Student: What chemical problem does this site pose?

Tutor: The target, a VOC domain-containing protein from Actinomycetes, offers a loop with arginine, asparagine and exposed backbone, beside another arginine and some nonpolar strand residues. An antibody that covers those polar groups must replace the water around them. Nothing here is measured: the structures and outcomes all come from computational prediction.

Student: Here are the sequences, numbered sequentially along each chain.

Target: MTVTLNHTIVPAADHREAARFFASVMGLEELPPAGRNGHFAPVRVNDTLTLDFMTVTDPEGHHLAFDVDPATFDAILSRIRTAGIPYGNDPTRPDNSRTDHPLCPRGLFFQDETGNLYEVMSPA

Starting antibody: VH: EVQLVESGGGLVQPGGSLRLSCAASGFSFSDYNIHWVRQAPGKGLEWVASINDDGDYISYADSVKGRFTISADTSKNTAYLQMNSLRAEDTAVYYCAREEEYEDDDPYYIGYKIDYWGQGTLVTVSS VL: DIQMTQSPSSLSASVGDRVTITCRASQSISKDLAWYQQKPGKAPKLLIYSASTLQSGVPSRFSGSRSGTDFTLTISSLQPEDFATYYCQQNDDDDLTFGQGTKVEIK

In silico complex, binder last:
């Protein structure tokens, strides 16, 4: 029996907007509102992990990193470019429009309005 | 000045329908959660239905699921309770109530308080 | 559903008496409990929220406390305007639940 992360809270200025933004870029499924009065906007990452976006006052962004296959990376990058979303290859330069990543053949960082930093890494 | 005014109550036969309205002034429904709470004659308070400030999260008491529908029209600053397939046990005064969210020291805690109630509208279901 | 068991169902008291009303939740609800006062023919009025926080404009003779799943409303010195029915209410989950009520009557 192994330990797996089942869910975690991602802080947001507006949880519905943050969940929609993240899910649309990553190509993931938004779930129906959850928690009392719908204070979570859940996004299904995979069979075992859900991100619960939650509106908080003065949110401090989190850094989340995701491994994806090369076809998924291409799709994410295409959506980022089409939407005009800033992206880059370095957590301190998430707007330099590069994908040459120090830890993998291709990777990128992008941010939501809250300042959550999303990192996407591909083996090819 | 915060006010909630319920209307639409009356006498109806079993199996009938009514639509209750809750007109708000002094605040916007887009900023608050709204509840319907009822009280049968000589009885206690019973929660009926809720709609959140964005209108995308709705809850019902088991006793009314499938028969009642809560909604809100933010352009009219009015909430509604559509009541179908009414039964004698639905006879009650129906209150509309506003719920405020509040924080404490924990940024991930959300507290709730129902701070304003209307004066209620009477629904009588009788043959 | 969370059940709220309120006691007593009624009590008789005199002006000046200390009155205590209790509410027990069927499961943990943290501090997510409110107390309401209702007079005949009137809407409920919020007295206390978050188990022990006094609503603005409510006299300081009203107080609330929590011990685990047991909650208490206390009126330290009953006044003529305090003869009413009192309800507790949990708001820890979506299915809001009220206690059955406690009627406080003139002795």
């Amino acid at each position: 029996m192994t330990v797996t992360l089942n869910h975690t809270i991602v802080p947001a200025a507006d949880h519905r907007e943050a969940a929609r933004f993240f899910a649309s870029v990553m190509g993931l499924e938004e779930l129906p509102p959850a928690g009392r009065n719908g204070h979570f906007a859940p996004v299904r990452v995979n069979d075992t992990l859900t991100l619960d976006f939650m509106t908080v006052t003065d949110p401090e962004g989190h850094h989340l990193a995701f491994d994806v296959d090369p076809a998924t990376f291409d799709a994410i990058l295409s959506r980022i470019r089409t939407a005009g979303i800033p992206y880059g290859n370095d957590p301190t330069r998430p707007d330099n429009s590069r994908t040459d990543h120090p830890l993998c053949p291709r990777g990128l960082f992008f941010q939501d309005e809250t300042g959550n930093l999303y990192e996407v890494m591909s083996p090819a | 000045e915060v006010q909630l005014v319920e209307s639409g109550g009356g006498l109806v036969q079993p199996g009938g329908s009514l639509r209750l309205s809750c007109a708000a002034s002094g605040f916007s429904f887009s900023d608050y959660n709204i509840h319907w709470v009822r009280q049968a004659p000589g009885k206690g308070l019973e929660w009926v239905a809720s709609i959140n400030d964005d209108g995308d999260y709705i809850s019902y008491a088991d006793s009314v699921k499938g028969r009642f529908t809560i909604s809100a029209d933010t352009s009219k600053n009015t909430a509604y309770l559509q009541m179908n397939s009414l039964r004698a046990e639905d006879t009650a005064v129906y209150y509309c109530a506003r719920e405020e969210e509040y924080e404490d020291d924990d940024p991930y805690y959300i507290g709730y308080k129902i701070d304003y109630w209307g004066q209620g509208t009477l629904v009588t279901v009788s043959s | 559903d969370i059940q709220m068991t309120q006691s007593p169902s009624s009590l008789s008291a005199s002006v000046g008496d200390r009155v205590t009303i209790t509410c027990r939740a069927s499961q943990s609800i943290s501090k997510d409990l409110a107390w309401y006062q209702q007079k005949p023919g009137k809407a409920p009025k919020l007295l206390i929220y978050s188990a022990s926080t006094l609503q603005s404009g409510v006299p300081s003779r009203f107080s609330g406390s929590r011990s685990g799943t047991d909650f208490t409303l206390t009126i330290s010195s009953l006044q003529p305007e305090d003869f009413a029915t009192y309800y507790c209410q949990q708001n820890d989950d979506d299915d809001l639940t009220f206690g059955q009520g406690t009627k406080v009557e003139i002795k």

Each mutant is compared with the parent, the best design so far. What do heavy-chain N33T and Y57L do?

Tutor: Predicted affinity is lower. In CDR-H2, Y57 lies against target P33, N37 and G38 and hydrogen-bonds to the G35 backbone; leucine reaches only N37. In CDR-H1, T33 gains a hydrogen bond to target N37, which may not repay the lost ring.

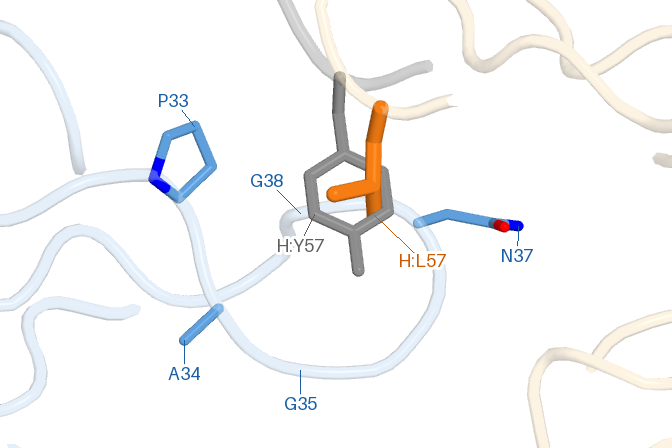
Heavy-chain Y57L beside target P33 to G35, N37 and G38, with the old side chain gray, the new one orange and the target blue. Dashes in these pictures mark polar contacts in a single prediction; the description keeps to bonds found in a majority of the models.

Student: And light-chain D93L with D94T, in CDR-L3?

Tutor: Predicted affinity is about unchanged, so the parent stays. Position 93 bonds to target R36 through its own backbone, which leucine can do too. T94 gives up the aspartate's hydrogen bond to the target N37 backbone at no evident net cost.

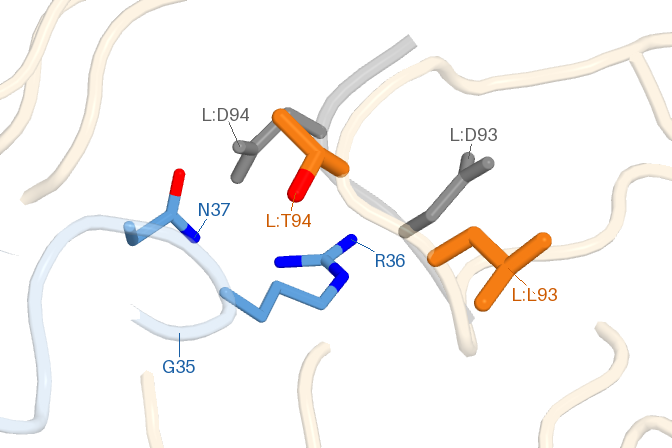
Light-chain D93L and D94T near target G35, R36 and N37.

Student: What about heavy-chain N33H and D54N?

Tutor: Predicted affinity is higher, and this becomes the parent. Histidine rests against target N37 as asparagine did, and heavy-chain Y112 now joins it. N54 stays against target R16 but loses the salt bridge, so the contacts explain the gain only partly.

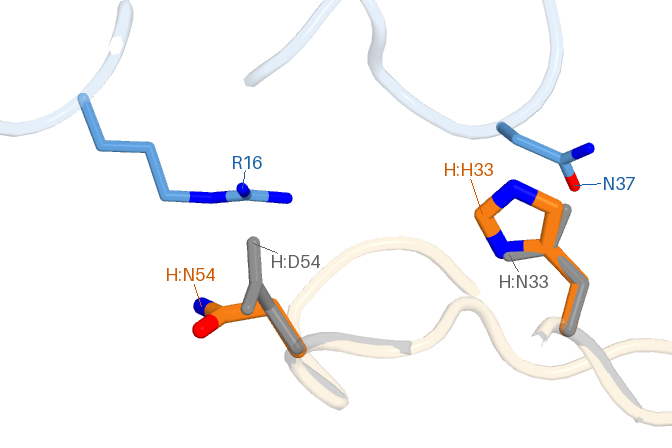
Heavy-chain N33H and D54N with target R16 and N37.

Student: Heavy-chain D53V with light-chain D92P?

Tutor: That gives much lower predicted affinity. Both aspartates only graze the target; V53 has no stable contact, while P92 makes a backbone hydrogen bond to target R36. Heavy-chain N54 and D56 both lose target R16, suggesting that CDR-H2 is displaced.

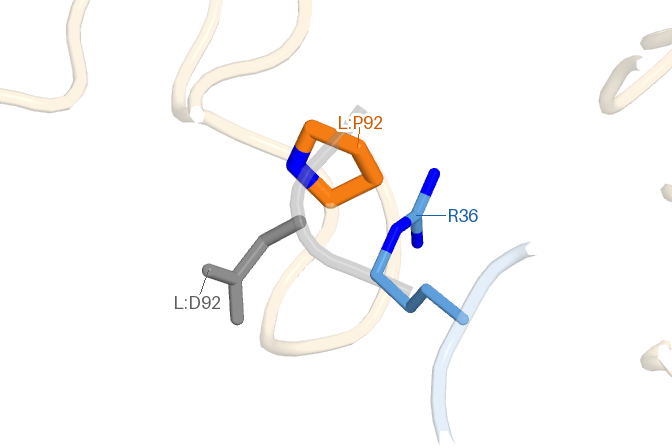
Light-chain D92P beside target R36.

Student: How do heavy-chain H33T and N52L fare?

Tutor: They lower predicted affinity. Leucine still touches target N37 but cannot make asparagine's hydrogen bond to its backbone, and T33 hardly reaches N37. The salt bridge from heavy-chain D56 to target R16 also goes.

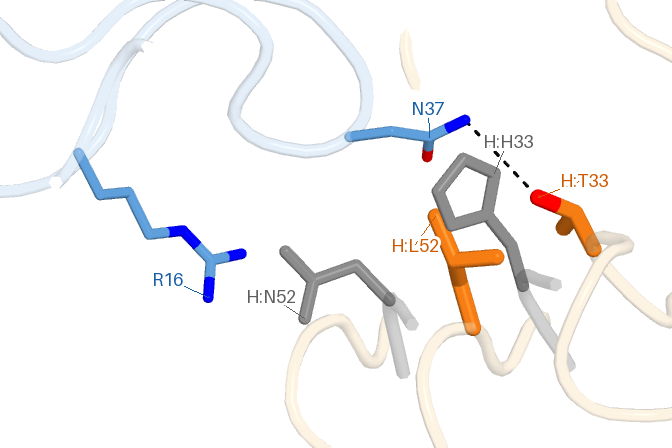
Heavy-chain H33T and N52L with target R16 and N37.

Student: And light-chain N91T with D92Y?

Tutor: Predicted affinity is higher, so both swaps carry forward. Position 91 keeps its backbone hydrogen bond to target R36, and 92 still only brushes it. Heavy-chain Y112 gains a hydrogen bond to target H39, so the benefit may be indirect.

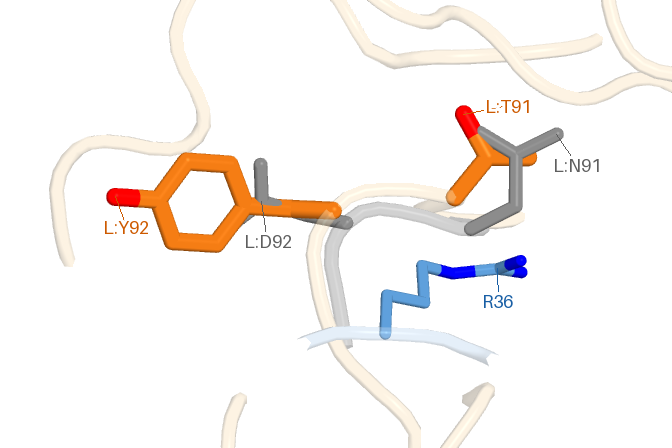
Light-chain N91T and D92Y beside target R36.

Student: What happens with heavy-chain Y57G and light-chain D93S?

Tutor: Predicted affinity is lower. Glycine has no side chain to cover the target loop, and S93 loses the backbone bond to target R36. Heavy-chain N52 and E99 lose their hydrogen bonds to target N37, perhaps because the ring helped position that loop.

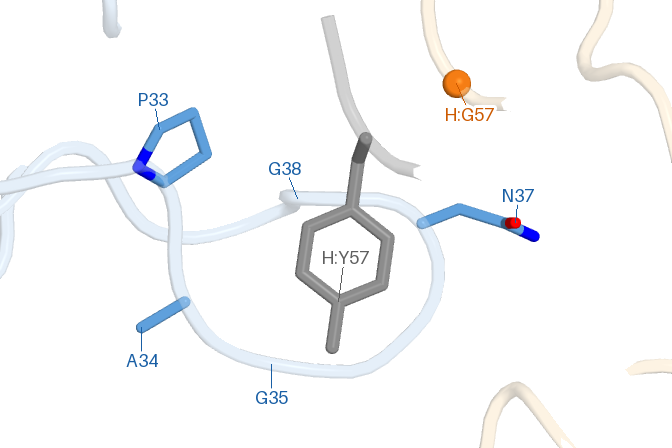
Heavy-chain Y57G beside target P33 to G35, N37 and G38.

Student: Heavy-chain Y112K and light-chain T91I?

Tutor: Far lower predicted affinity results. In CDR-H3, Y112 lies against target R36 and N37 and hydrogen-bonds to the R36 backbone and H39. Lysine keeps only contact with R36, bringing positive charge toward an arginine. I91 retains its backbone bond and adds contact with R36, so the lost tyrosine is the likelier cause.

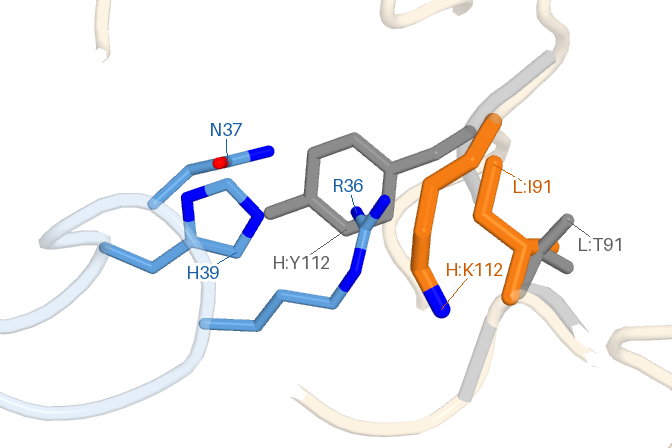
Heavy-chain Y112K and light-chain T91I with target R36, N37 and H39.

Student: What about heavy-chain H33T with light-chain L96D?

Tutor: Predicted affinity is lower here. T33 adds a hydrogen bond to target N37, and D96 forms a salt bridge with target R36, which leucine only grazed. But heavy-chain Y112 loses its hold on N37 and the R36 backbone. Burying a carboxylate may also cost more than the bridge returns.

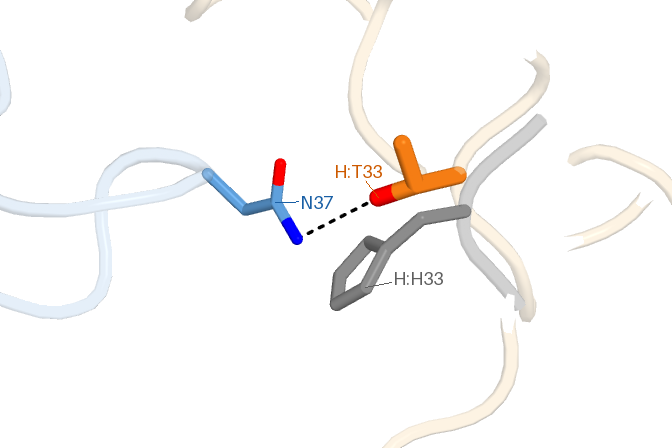
Heavy-chain H33T beside target N37.

Student: And heavy-chain E100S with light-chain D95P?

Tutor: This mutant has higher predicted affinity and becomes the parent. Neither position steadily touches the target, before or after. Light-chain D94 now forms a salt bridge with target R36 and L96 settles against it, though D93 loses its backbone bond. Proline may set the shape of CDR-L3, or shedding negative charge may help.

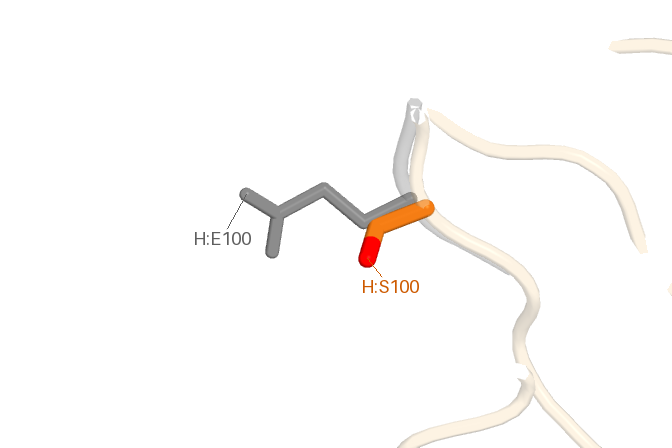
Heavy-chain E100S, with no target residue near enough to draw.

Student: How do heavy-chain Y57M and light-chain L96Y do?

Tutor: Predicted affinity is much lower. Flexible methionine only skims target P33, G35, N37 and G38, which the flat ring covered. Y96 adds a hydrogen bond to target R36, but heavy-chain Y112 loses contact with target N37, possibly through crowding.

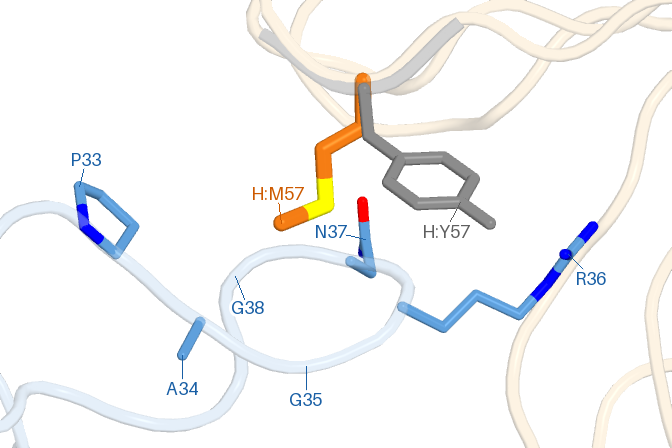
Heavy-chain Y57M near target P33 through G38, with the old binder overlaid on the new pose.

Student: Heavy-chain H33N with E99D?

Tutor: Predicted affinity comes out lower. N33 still touches target N37, and D99 keeps glutamate's salt bridge to target R36 and hydrogen bond to N37. Both side chains are smaller and might fit less well, but the contacts show no cause.

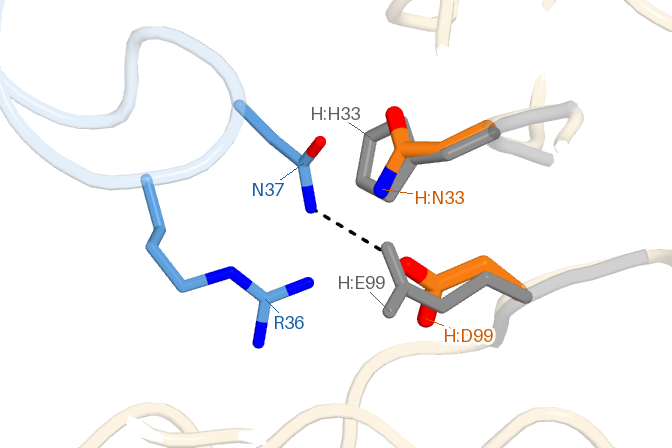
Heavy-chain H33N and E99D with target R36 and N37.

Student: And heavy-chain H33K with light-chain D94E?

Tutor: The pair has far lower predicted affinity. K33 adds hydrogen bonds to target N37 and the R36 backbone but puts its positive charge near R36. The longer E94 loses aspartate's salt bridge to that arginine. Repulsion and the lost bridge could both contribute.

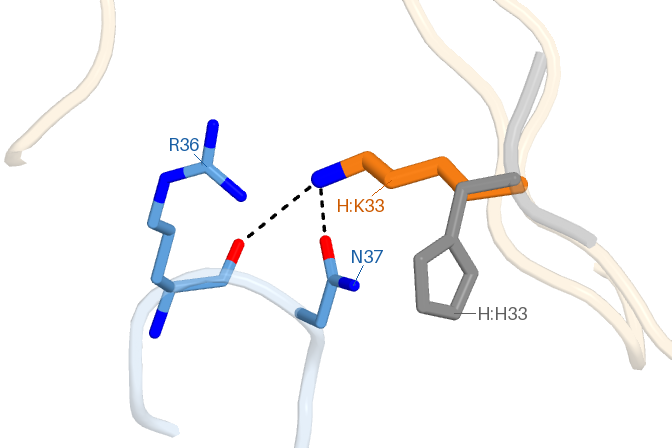
Heavy-chain H33K beside target R36 and N37.

Student: What do light-chain Y92I and L96K give?

Tutor: Lower predicted affinity. Position 92 stays marginal, while K96 gives up leucine's contact with target R36 and only brushes N37. R36 loses its salt bridge to heavy-chain E99 and pairs with light-chain D32, as though the lysine pushes it aside.

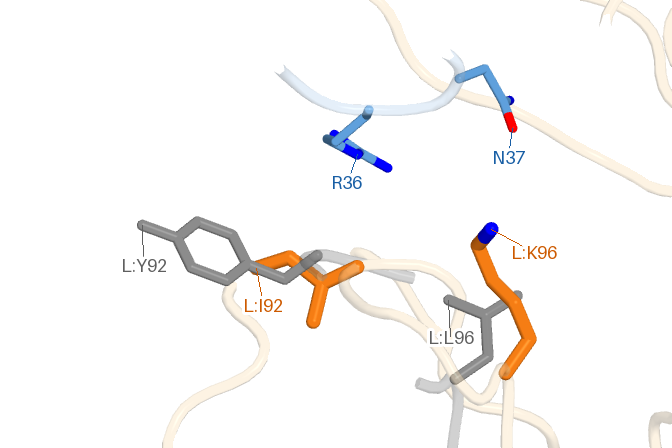
Light-chain Y92I and L96K near target R36 and N37.

Student: Heavy-chain H33N with N52D?

Tutor: Predicted affinity is a great deal lower. Both positions slip to the fringe of target N37, and the hydrogen bond from 52 to its backbone disappears. Aspartate matches asparagine in size but cannot donate a hydrogen bond, which may be what this spot needs.

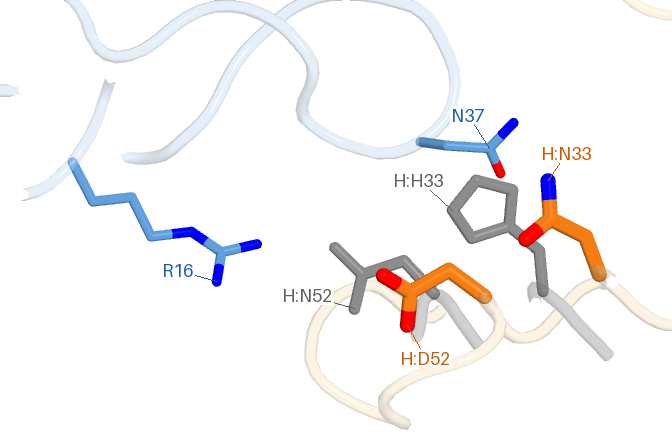
Heavy-chain H33N and N52D with target R16 and N37.

Student: And heavy-chain Y112V with light-chain Y92G?

Tutor: These leave predicted affinity much lower. Valine touches target R36 but loses N37 and the hydrogen bonds to H39 and the R36 backbone. Heavy-chain Y108 also loses target P11 and H62. G92 grazes R36 as tyrosine did, though it may loosen CDR-L3.

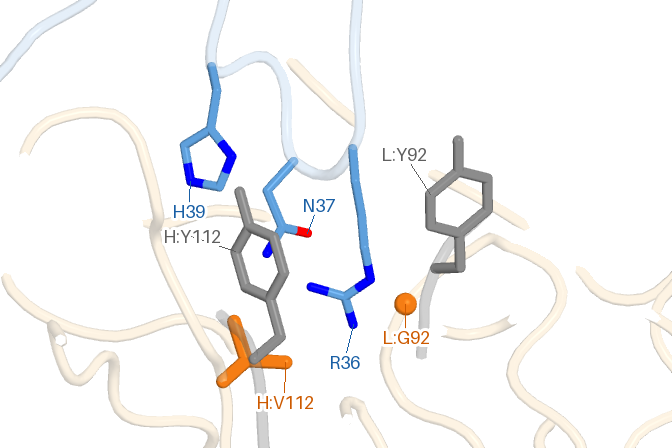
Heavy-chain Y112V and light-chain Y92G with target R36, N37 and H39.

Student: Which design is best overall?

Tutor: The one carrying heavy-chain N33H, D54N and E100S with light-chain N91T, D92Y and D95P. Its modelled interface is confident, and its predicted affinity is far higher than at the start.

Its sequence is: VH: EVQLVESGGGLVQPGGSLRLSCAASGFSFSDYHIHWVRQAPGKGLEWVASINDNGDYISYADSVKGRFTISADTSKNTAYLQMNSLRAEDTAVYYCARESEYEDDDPYYIGYKIDYWGQGTLVTVSS VL: DIQMTQSPSSLSASVGDRVTITCRASQSISKDLAWYQQKPGKAPKLLIYSASTLQSGVPSRFSGSRSGTDFTLTISSLQPEDFATYYCQQTYDDPLTFGQGTKVEIK

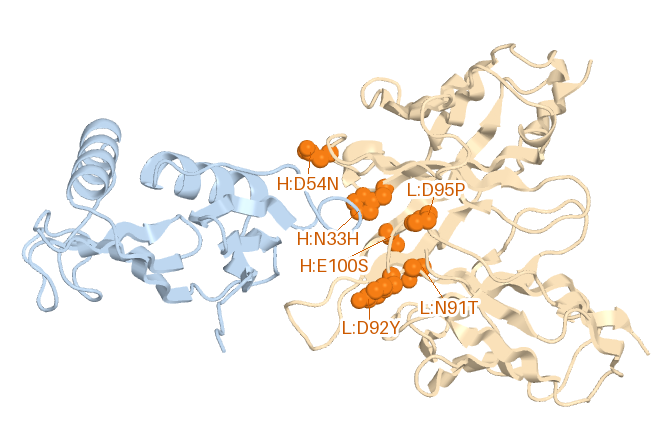
The final complex, with the target pale blue, the antibody pale orange and the changed side chains as orange spheres.

Student: So what does this target want?

Tutor: Since the swaps come in pairs, individual preferences are inferences. The predictions favor enclosing target R36 and N37. On the heavy chain, that means tyrosines at 57 and 112 to cover the loop, histidine at 33, a hydrogen-bond donor like asparagine at 52, and an acid at 99, tentatively glutamate. The light chain meets R36 with the T91 backbone, a short acid at 94 and nonpolar L96.

Around that core, heavy-chain D56 pairs with target R16, E103 bonds to target T57, and Y108 and I110 cover the strand residues, though none of these is varied. The predictions disfavor replacing either loop-covering tyrosine, placing lysine near target R36, and adding polar contacts at the expense of existing packing. They also reward some swaps at positions with little or no target contact, perhaps because these shape the antibody's loops.